The target is a phosphoesterase. Its site combines helices bearing nonpolar and charged side chains with largely polar loops.

Target sequence: MKIGIISDTHDHMDNIRKALKIFKENNVKAIIHAGDFVSPFTWRVFKDFEGEFYGVFGNNDGDRVLLKKMYGERIQPQIREFEIEGKRIALMHEPQMLEALAQSGRFDLIVYGHMHEVDIRRINNTLIINPGEACGWLYGKATVVVLDIERLEPSVISL

Starting binder, a 64-residue minibinder: QELYTRKEIEVLDLKTGKTKRVTALVDEELGYFSAVIKDENGRRVQLYGKLLNKPPYLAERRYI

Predicted structure:
Amino acid sequence: MKIGIISDTHDHMDNIRKALKIFKENNVKAIIHAGDFVSPFTWRVFKDFEGEFYGVFGNNDGDRVLLKKMYGERIQPQIREFEIEGKRIALMHEPQMLEALAQSGRFDLIVYGHMHEVDIRRINNTLIINPGEACGWLYGKATVVVLDIERLEPSVISL
Amino acid sequence: QELYTRKEIEVLDLKTGKTKRVTALVDEELGYFSAVIKDENGRRVQLYGKLLNKPPYLAERRYI
Repeated sequence: MKIGIISDTHDHMDNIRKALKIFKENNVKAIIHAGDFVSPFTWRVFKDFEGEFYGVFGNNDGDRVLLKKMYGERIQPQIREFEIEGKRIALMHEPQMLEALAQSGRFDLIVYGHMHEVDIRRINNTLIINPGEACGWLYGKATVVVLDIERLEPSVISL
Repeated sequence: QELYTRKEIEVLDLKTGKTKRVTALVDEELGYFSAVIKDENGRRVQLYGKLLNKPPYLAERRYI
């Protein structure tokens, strides 16, 4: 089973569409969004994805009330804990206690955003992923990740 | 047809207190807009707000 991991979209609607095409081509069944959407109207594009959607609010998500109205239960405050295919996942925007949480044995996967830089690390049996920025506006590289959730094997894909 | 469009709007930037015309993504149904501009130092910033009453619309500023 493949999942799509995206963060820091910042209303780059064309790159959201490119990401959704890549996820469809890779048979992605769930999306994880690590925050900084930013606008509620980003849902008008993400709603076309027909799988599970797991999001958290980021520091730039300014109208959280309207975001929550559009996304419903798909978006939650950080830190969010859930499971996909028996894998235990922590999702946050701002990195918090990453090394300690990875060492805790509590999680198989930790996903975070905020830094706009790709970060793929393994600490003990925990995979840590920052998918980079989908907007590409801070550092000039727009990326997403497609993850084989059963194998915990990520692929970084340029937009 | 897209429910949001790219258009010129007049905003009051709450950080600077100045009005300006910006090219923004505008969603008339939600009453919301967002724009990415460069500040006085060439740094990218995001302006966003609600389409309340009439222009200039109040815009909050955040760094990307």

The binder lays its strands and loops across target P40, F41 and R44 on the helical side, and target H10, D11, N60, D63 and W137 in the loops. All structures and outcomes here are computed predictions, not measurements, and real binding may differ. Each variant is compared with the template, the best design so far, from which it is made.

The change K50->I replaces a binder strand lysine that forms a salt bridge with target D63. The variant is predicted to bind less strongly than the template and is dropped. It has no reliable modelled placement, but isoleucine presumably lacks the charge and reach that suit this position.

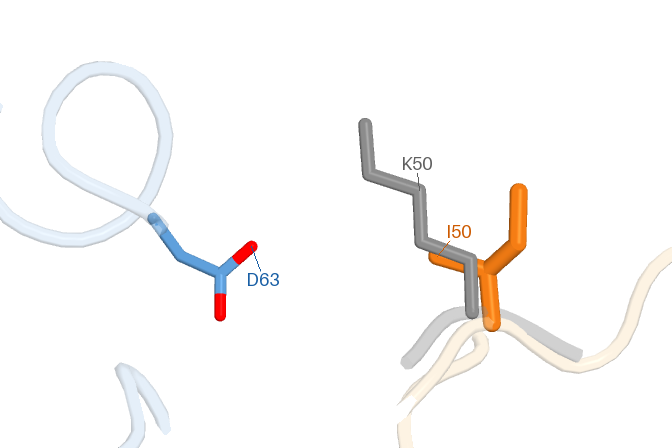
K50->I beside target D63, with the old side chain gray, the new one orange and the target blue. Each close-up shows one of several predicted models, with close polar atoms joined by dashes; the text goes by what most predictions agree on, which may be fewer bonds.

In L30->I/R44->Y, the original binder leucine rests against target P40, F41, R44 and M70, while the binder arginine lies on target W137 and hydrogen-bonds to its backbone. The modelled complex is likely tighter, and this variant becomes the template. Binder I30 keeps the same partners, and Y44 meets the tryptophan without the hydrogen bond. Binder Y32 and Y48 now reach target L66 and V38, respectively. Better nonpolar packing may explain the gain, though neither change can be credited alone.

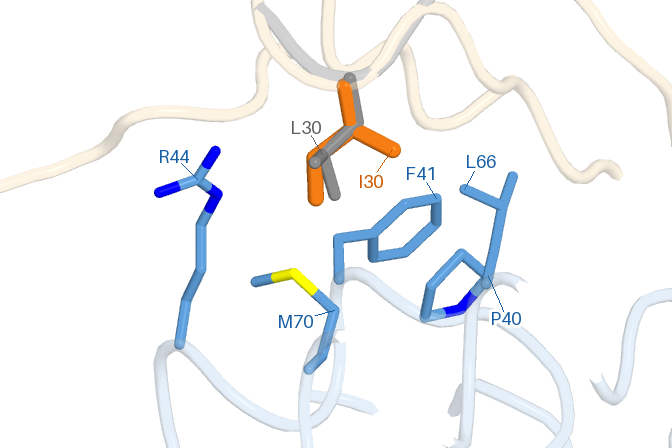
L30->I among target P40, F41, R44, L66 and M70.

L25->A/Q46->S/R62->K alters the binder leucine on target F41, the glutamine hydrogen-bonded to target H10 and D11, and the arginine that touches target N60 and bonds to the N59 backbone. Predicted binding strength is far lower than for the template, which stays. No dependable pose emerges; the shorter side chains may fail to reach their partners.

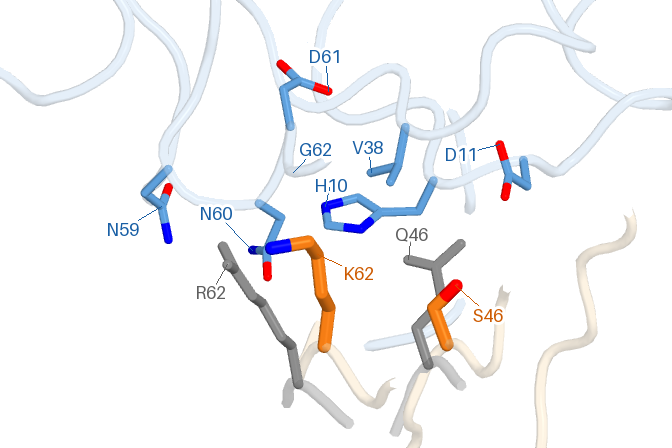
R62->K and Q46->S near target H10, D11, V38, N59 and N60.

I30->W/F33->V/I64->R changes binder I30 in the patch around target P40 and F41, binder F33, which only grazes target F41, and binder I64, which lies against target H10 and W137. The variant is expected to bind far less strongly and is discarded. Its placement is uncertain. Tryptophan could crowd the helical patch, or arginine could suit the target rings poorly.

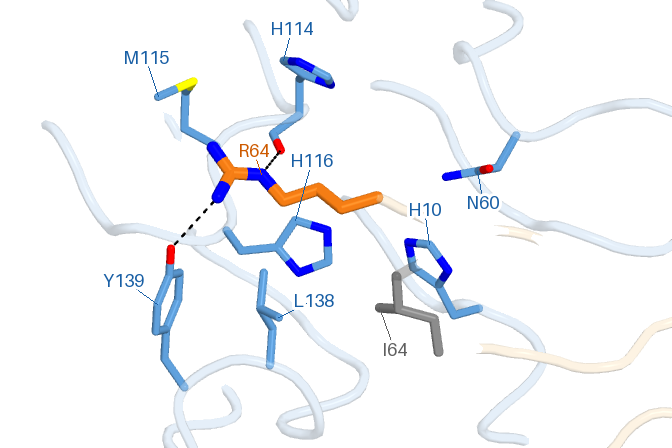
I64->R near target H10, N60, H116 and L138.

L3->F/Q46->Y replaces a binder loop leucine resting on target R44 and the glutamine bonded to target H10 and D11. The computed complex is much looser, so the template stands. Binder F3 keeps the arginine contact, while Y46 bonds to target D11 and S39 but loses H10. Binder S34 gains a bond to target S39 but leaves F41, and binder Y32 and Y48 lose target L66 and V38. The bulky tyrosine may displace the neighbouring strands.

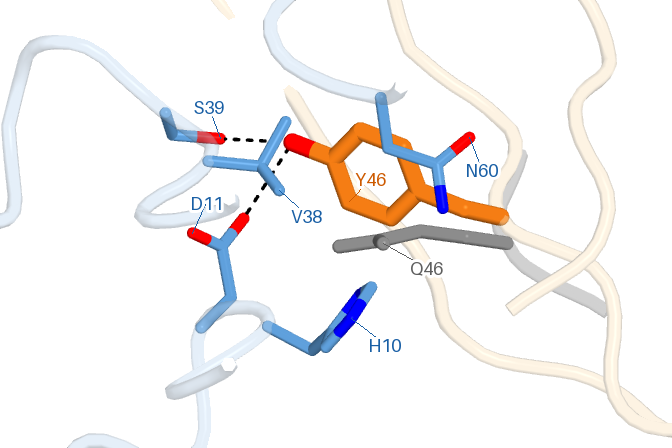
Q46->Y with target H10, D11, V38, S39 and N60.

L25->Q/I64->D puts polar side chains where the binder's leucine covers target F41 and its isoleucine meets target H10 and W137. Binding strength seems far lower in the prediction, and neither change is kept. The model cannot place this binder with confidence. Either change could remove useful nonpolar contact with a target ring.

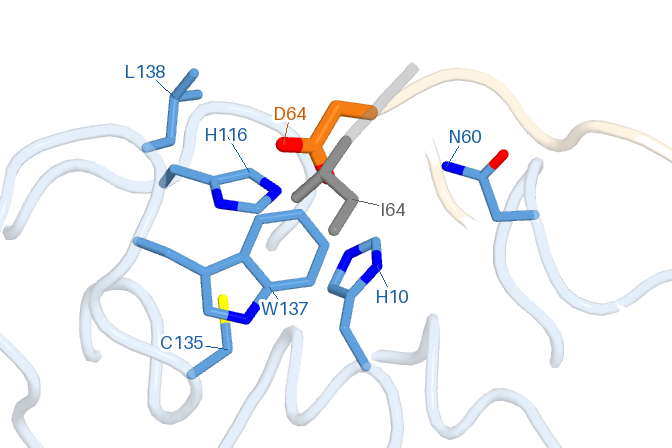
I64->D near target H10, H116, C135 and W137.

In Y4->W/D27->Q, the original binder tyrosine touches target M13 and hydrogen-bonds to R17, and the aspartate lies against target F41 and forms a salt bridge with target R44. This variant is predicted to bind much less strongly and is set aside. Its contacts cannot be read reliably, but losing the hydroxyl or the negative charge, each facing a target arginine, is a plausible cause.

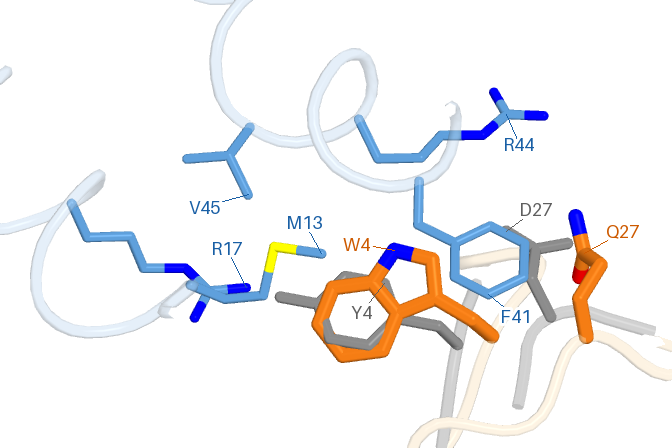
Y4->W and D27->Q with target M13, R17, F41, R44 and V45.

V36->T exchanges a methyl for a hydroxyl on a binder strand residue touching target W137. The modelled complex is likely about as tight as with the template, which is retained. Binder T36 still meets the tryptophan, probably because it shares valine's branched shape. Binder Q46 loses its contacts with target D11 and V38, and binder R62 its bond to target N59, at no evident cost.

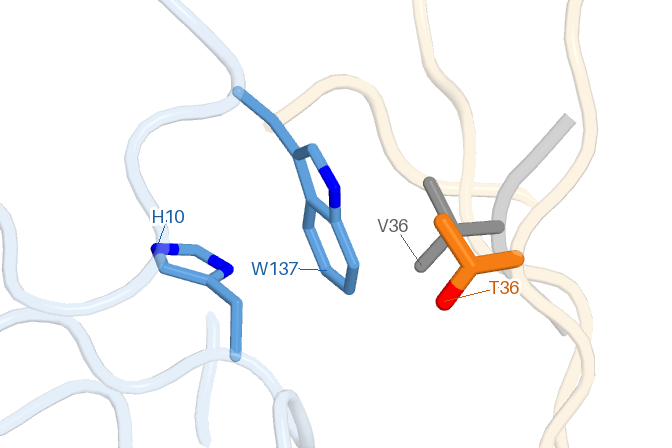
V36->T beside target H10 and W137.

L3->F alone enlarges the binder residue lying on target R44. Predicted binding strength is level with the template, and the change is not adopted here. Phenylalanine makes the same contact as leucine. This points to Q46->Y as the source of the large loss in the earlier pairing.

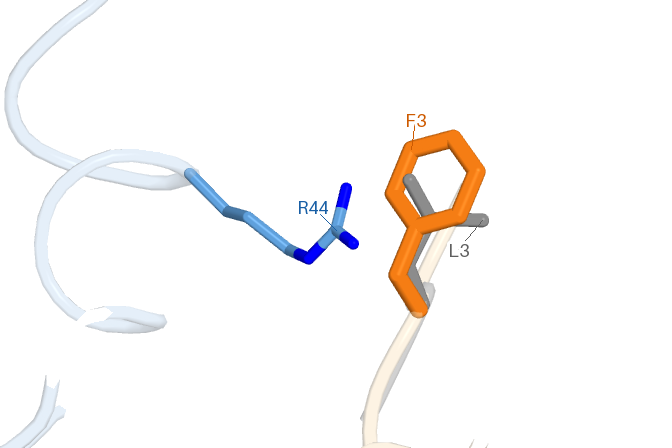
L3->F beside target R44.

I64->V shortens the binder's terminal residue, which sits against target H10 and W137. The variant is expected to bind about as strongly as the template, so isoleucine stays. Valine keeps both partners, and binder Y48 gains a hydrogen bond to the target N60 backbone. A smaller branched nonpolar side chain apparently suffices.

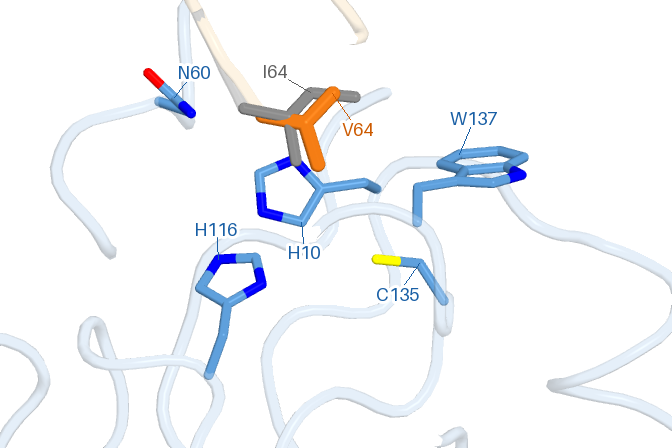
I64->V with target H10, N60, H116, C135 and W137.

L3->F/Y48->P alters the binder leucine on target R44 and a strand tyrosine lying over target V38 and G62. The predicted complex is likely tighter, and both changes enter the template. Binder F3 keeps the arginine contact, and P48 touches only target V38. Binder Y32 gains a hydrogen bond to target D63 and binder K50 reaches target L66, while binder R62 loses its bond to target N59. Since L3->F alone is neutral, proline probably drives the gain, perhaps by letting its neighbours settle closer.

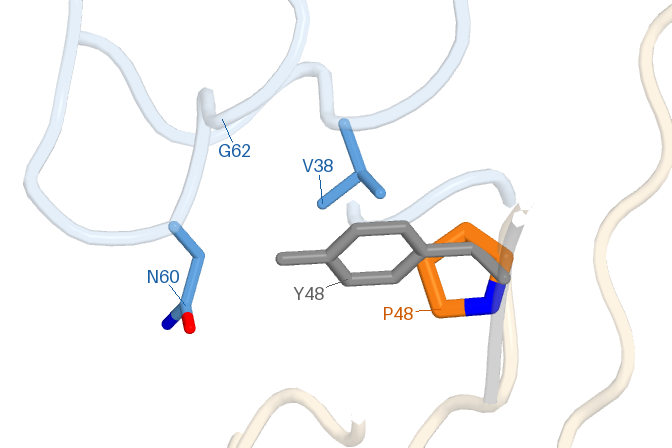
Y48->P near target V38, N60 and G62.

F3->N/Y4->H replaces the binder rings that meet target R44 and target M13 and R17, respectively. Computed binding strength is lower, and the template is unchanged. Binder N3 still touches its arginine, but H4 only brushes the target and lacks the bond to R17. Binder Y32, P48 and K50 also lose contacts with target D63, V38 and L66, suggesting that a weaker hold at this loop shifts the wider interface.

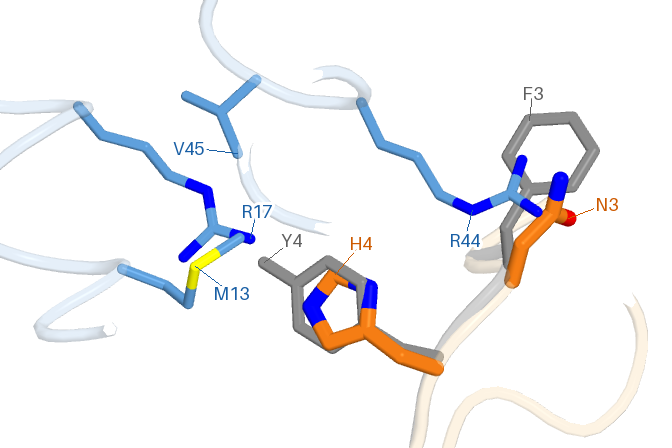
Y4->H and F3->N with target M13, R17, R44 and V45.

T19->R/V36->T/E60->R changes the binder valine on target W137 along with a strand threonine and a loop glutamate that make no lasting target contact. The variant is predicted to bind more strongly and becomes the template. Binder T36 stays on the tryptophan, and neither arginine engages the target steadily. V36->T is neutral on an earlier template, which hints at the arginines, but the contacts do not explain the gain.

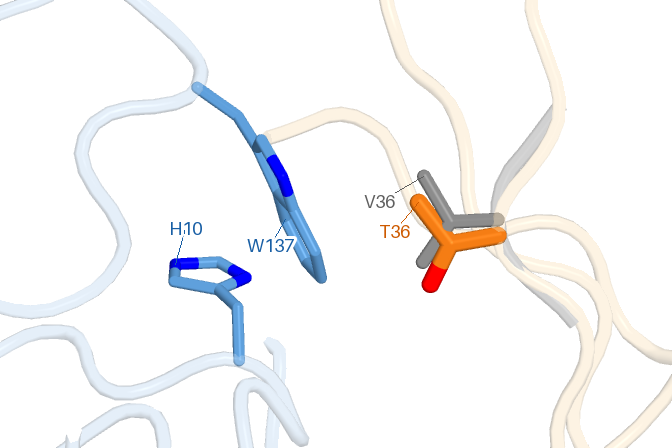
V36->T with target H10 and W137.

Y32->F/Y44->S/Y63->H replaces three binder tyrosines. The first spans target S39, P40, F41 and L66 and bonds to D63, the second covers target W137, and the third bonds through its backbone to target N60. The modelled complex is much looser, and the variant is rejected. Binder F32 keeps its packing without the hydrogen bond, S44 scarcely reaches the tryptophan, and H63 retains the backbone bond. Binder K50 also leaves target L66. The missing hydroxyl at 32 and ring at 44 are both plausible causes.

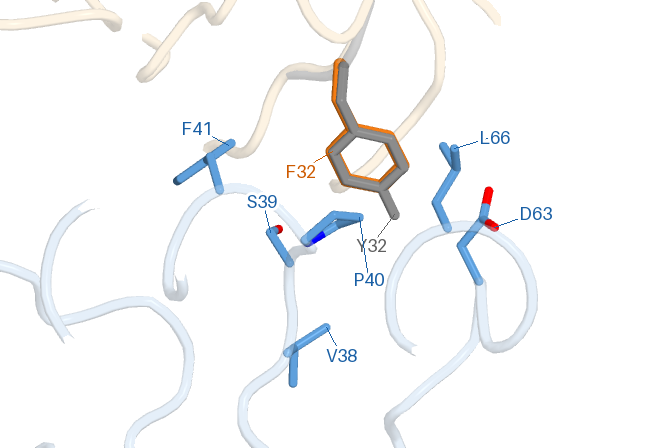
Y32->F among target S39, P40, F41, D63 and L66.

F3->N/Y32->Q/Y44->H alters the binder rings on target R44, on the patch around target F41 and D63, and on target W137. Expected binding strength is lower than for the template, which is kept. Binder N3 and H44 retain their partners, while Q32 bonds to target S39 and the F41 backbone but loses D63 and L66. Binder I30 trades target R44 for L66, which binder K50 no longer touches. The new hydrogen bonds seem not to make up for the larger rings.

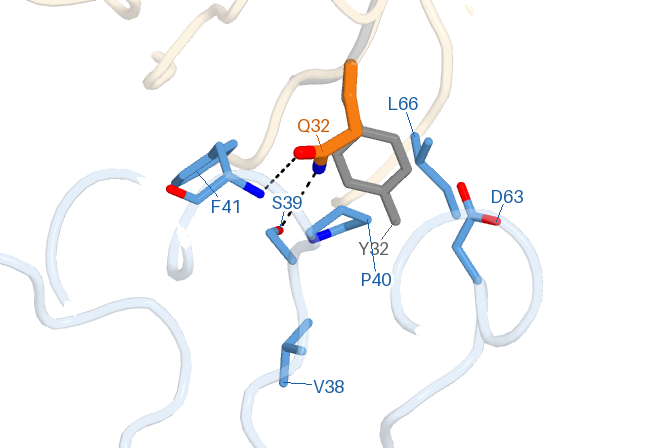
Y32->Q among target S39, P40, F41, D63 and L66.

L58->Q makes polar a binder strand residue with no persistent target contact. The variant is predicted to bind more strongly than the template and replaces it. The glutamine also stays clear of the target, so contacts offer no explanation; it may simply suit the binder's own surface better.

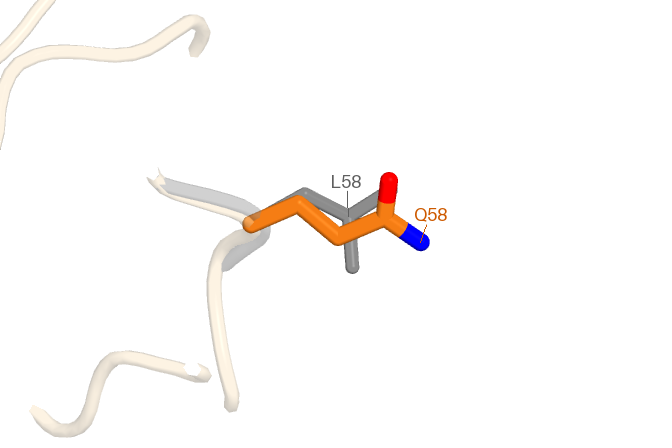
L58->Q, with no target residue near enough to be drawn.

The best design overall carries L3->F/T19->R/L30->I/V36->T/R44->Y/Y48->P/L58->Q/E60->R. It is predicted to bind far more strongly than the starting binder, with a confidently modelled interface.

Final sequence: QEFYTRKEIEVLDLKTGKRKRVTALVDEEIGYFSATIKDENGRYVQLPGKLLNKPPYQARRRYI

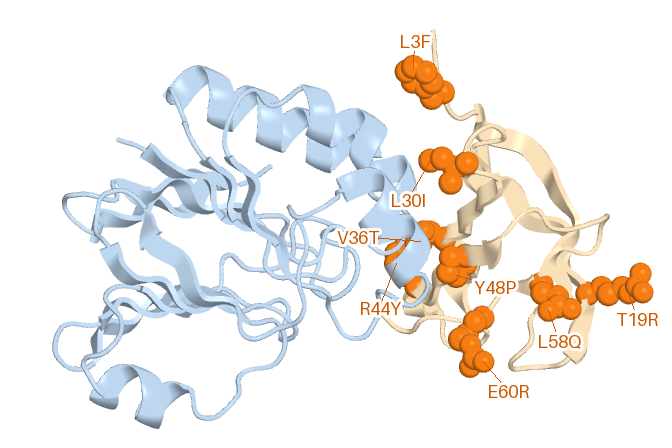
The final complex, with the target pale blue, the binder pale orange and side chains that differ from the start as orange spheres.

The predictions favor a binder that covers target F41 and its surroundings with medium-sized nonpolar side chains at positions 25 and 30, plus a tyrosine at 32 that also bonds to target D63. Around target W137 they favor an aromatic ring at binder 44, valine or threonine at 36, and isoleucine or valine at 64. The preferred polar pairings are binder Q46 with target H10 and D11, binder Y4 with target R17, and binder D27 and E29 with target R44, which also accepts leucine or phenylalanine from binder position 3. Proline at binder 48, lysine at 50 and, away from the interface, glutamine at 58 are favored as well.

The predictions disfavor tyrosine at binder 46 and isoleucine at 50. Less certainly, because these changes only appear in combinations, they argue against tryptophan at 30, a charge at 64, a small or polar residue at 25, loss of the acid at 27, and replacement of the tyrosines at 4, 32 and 44.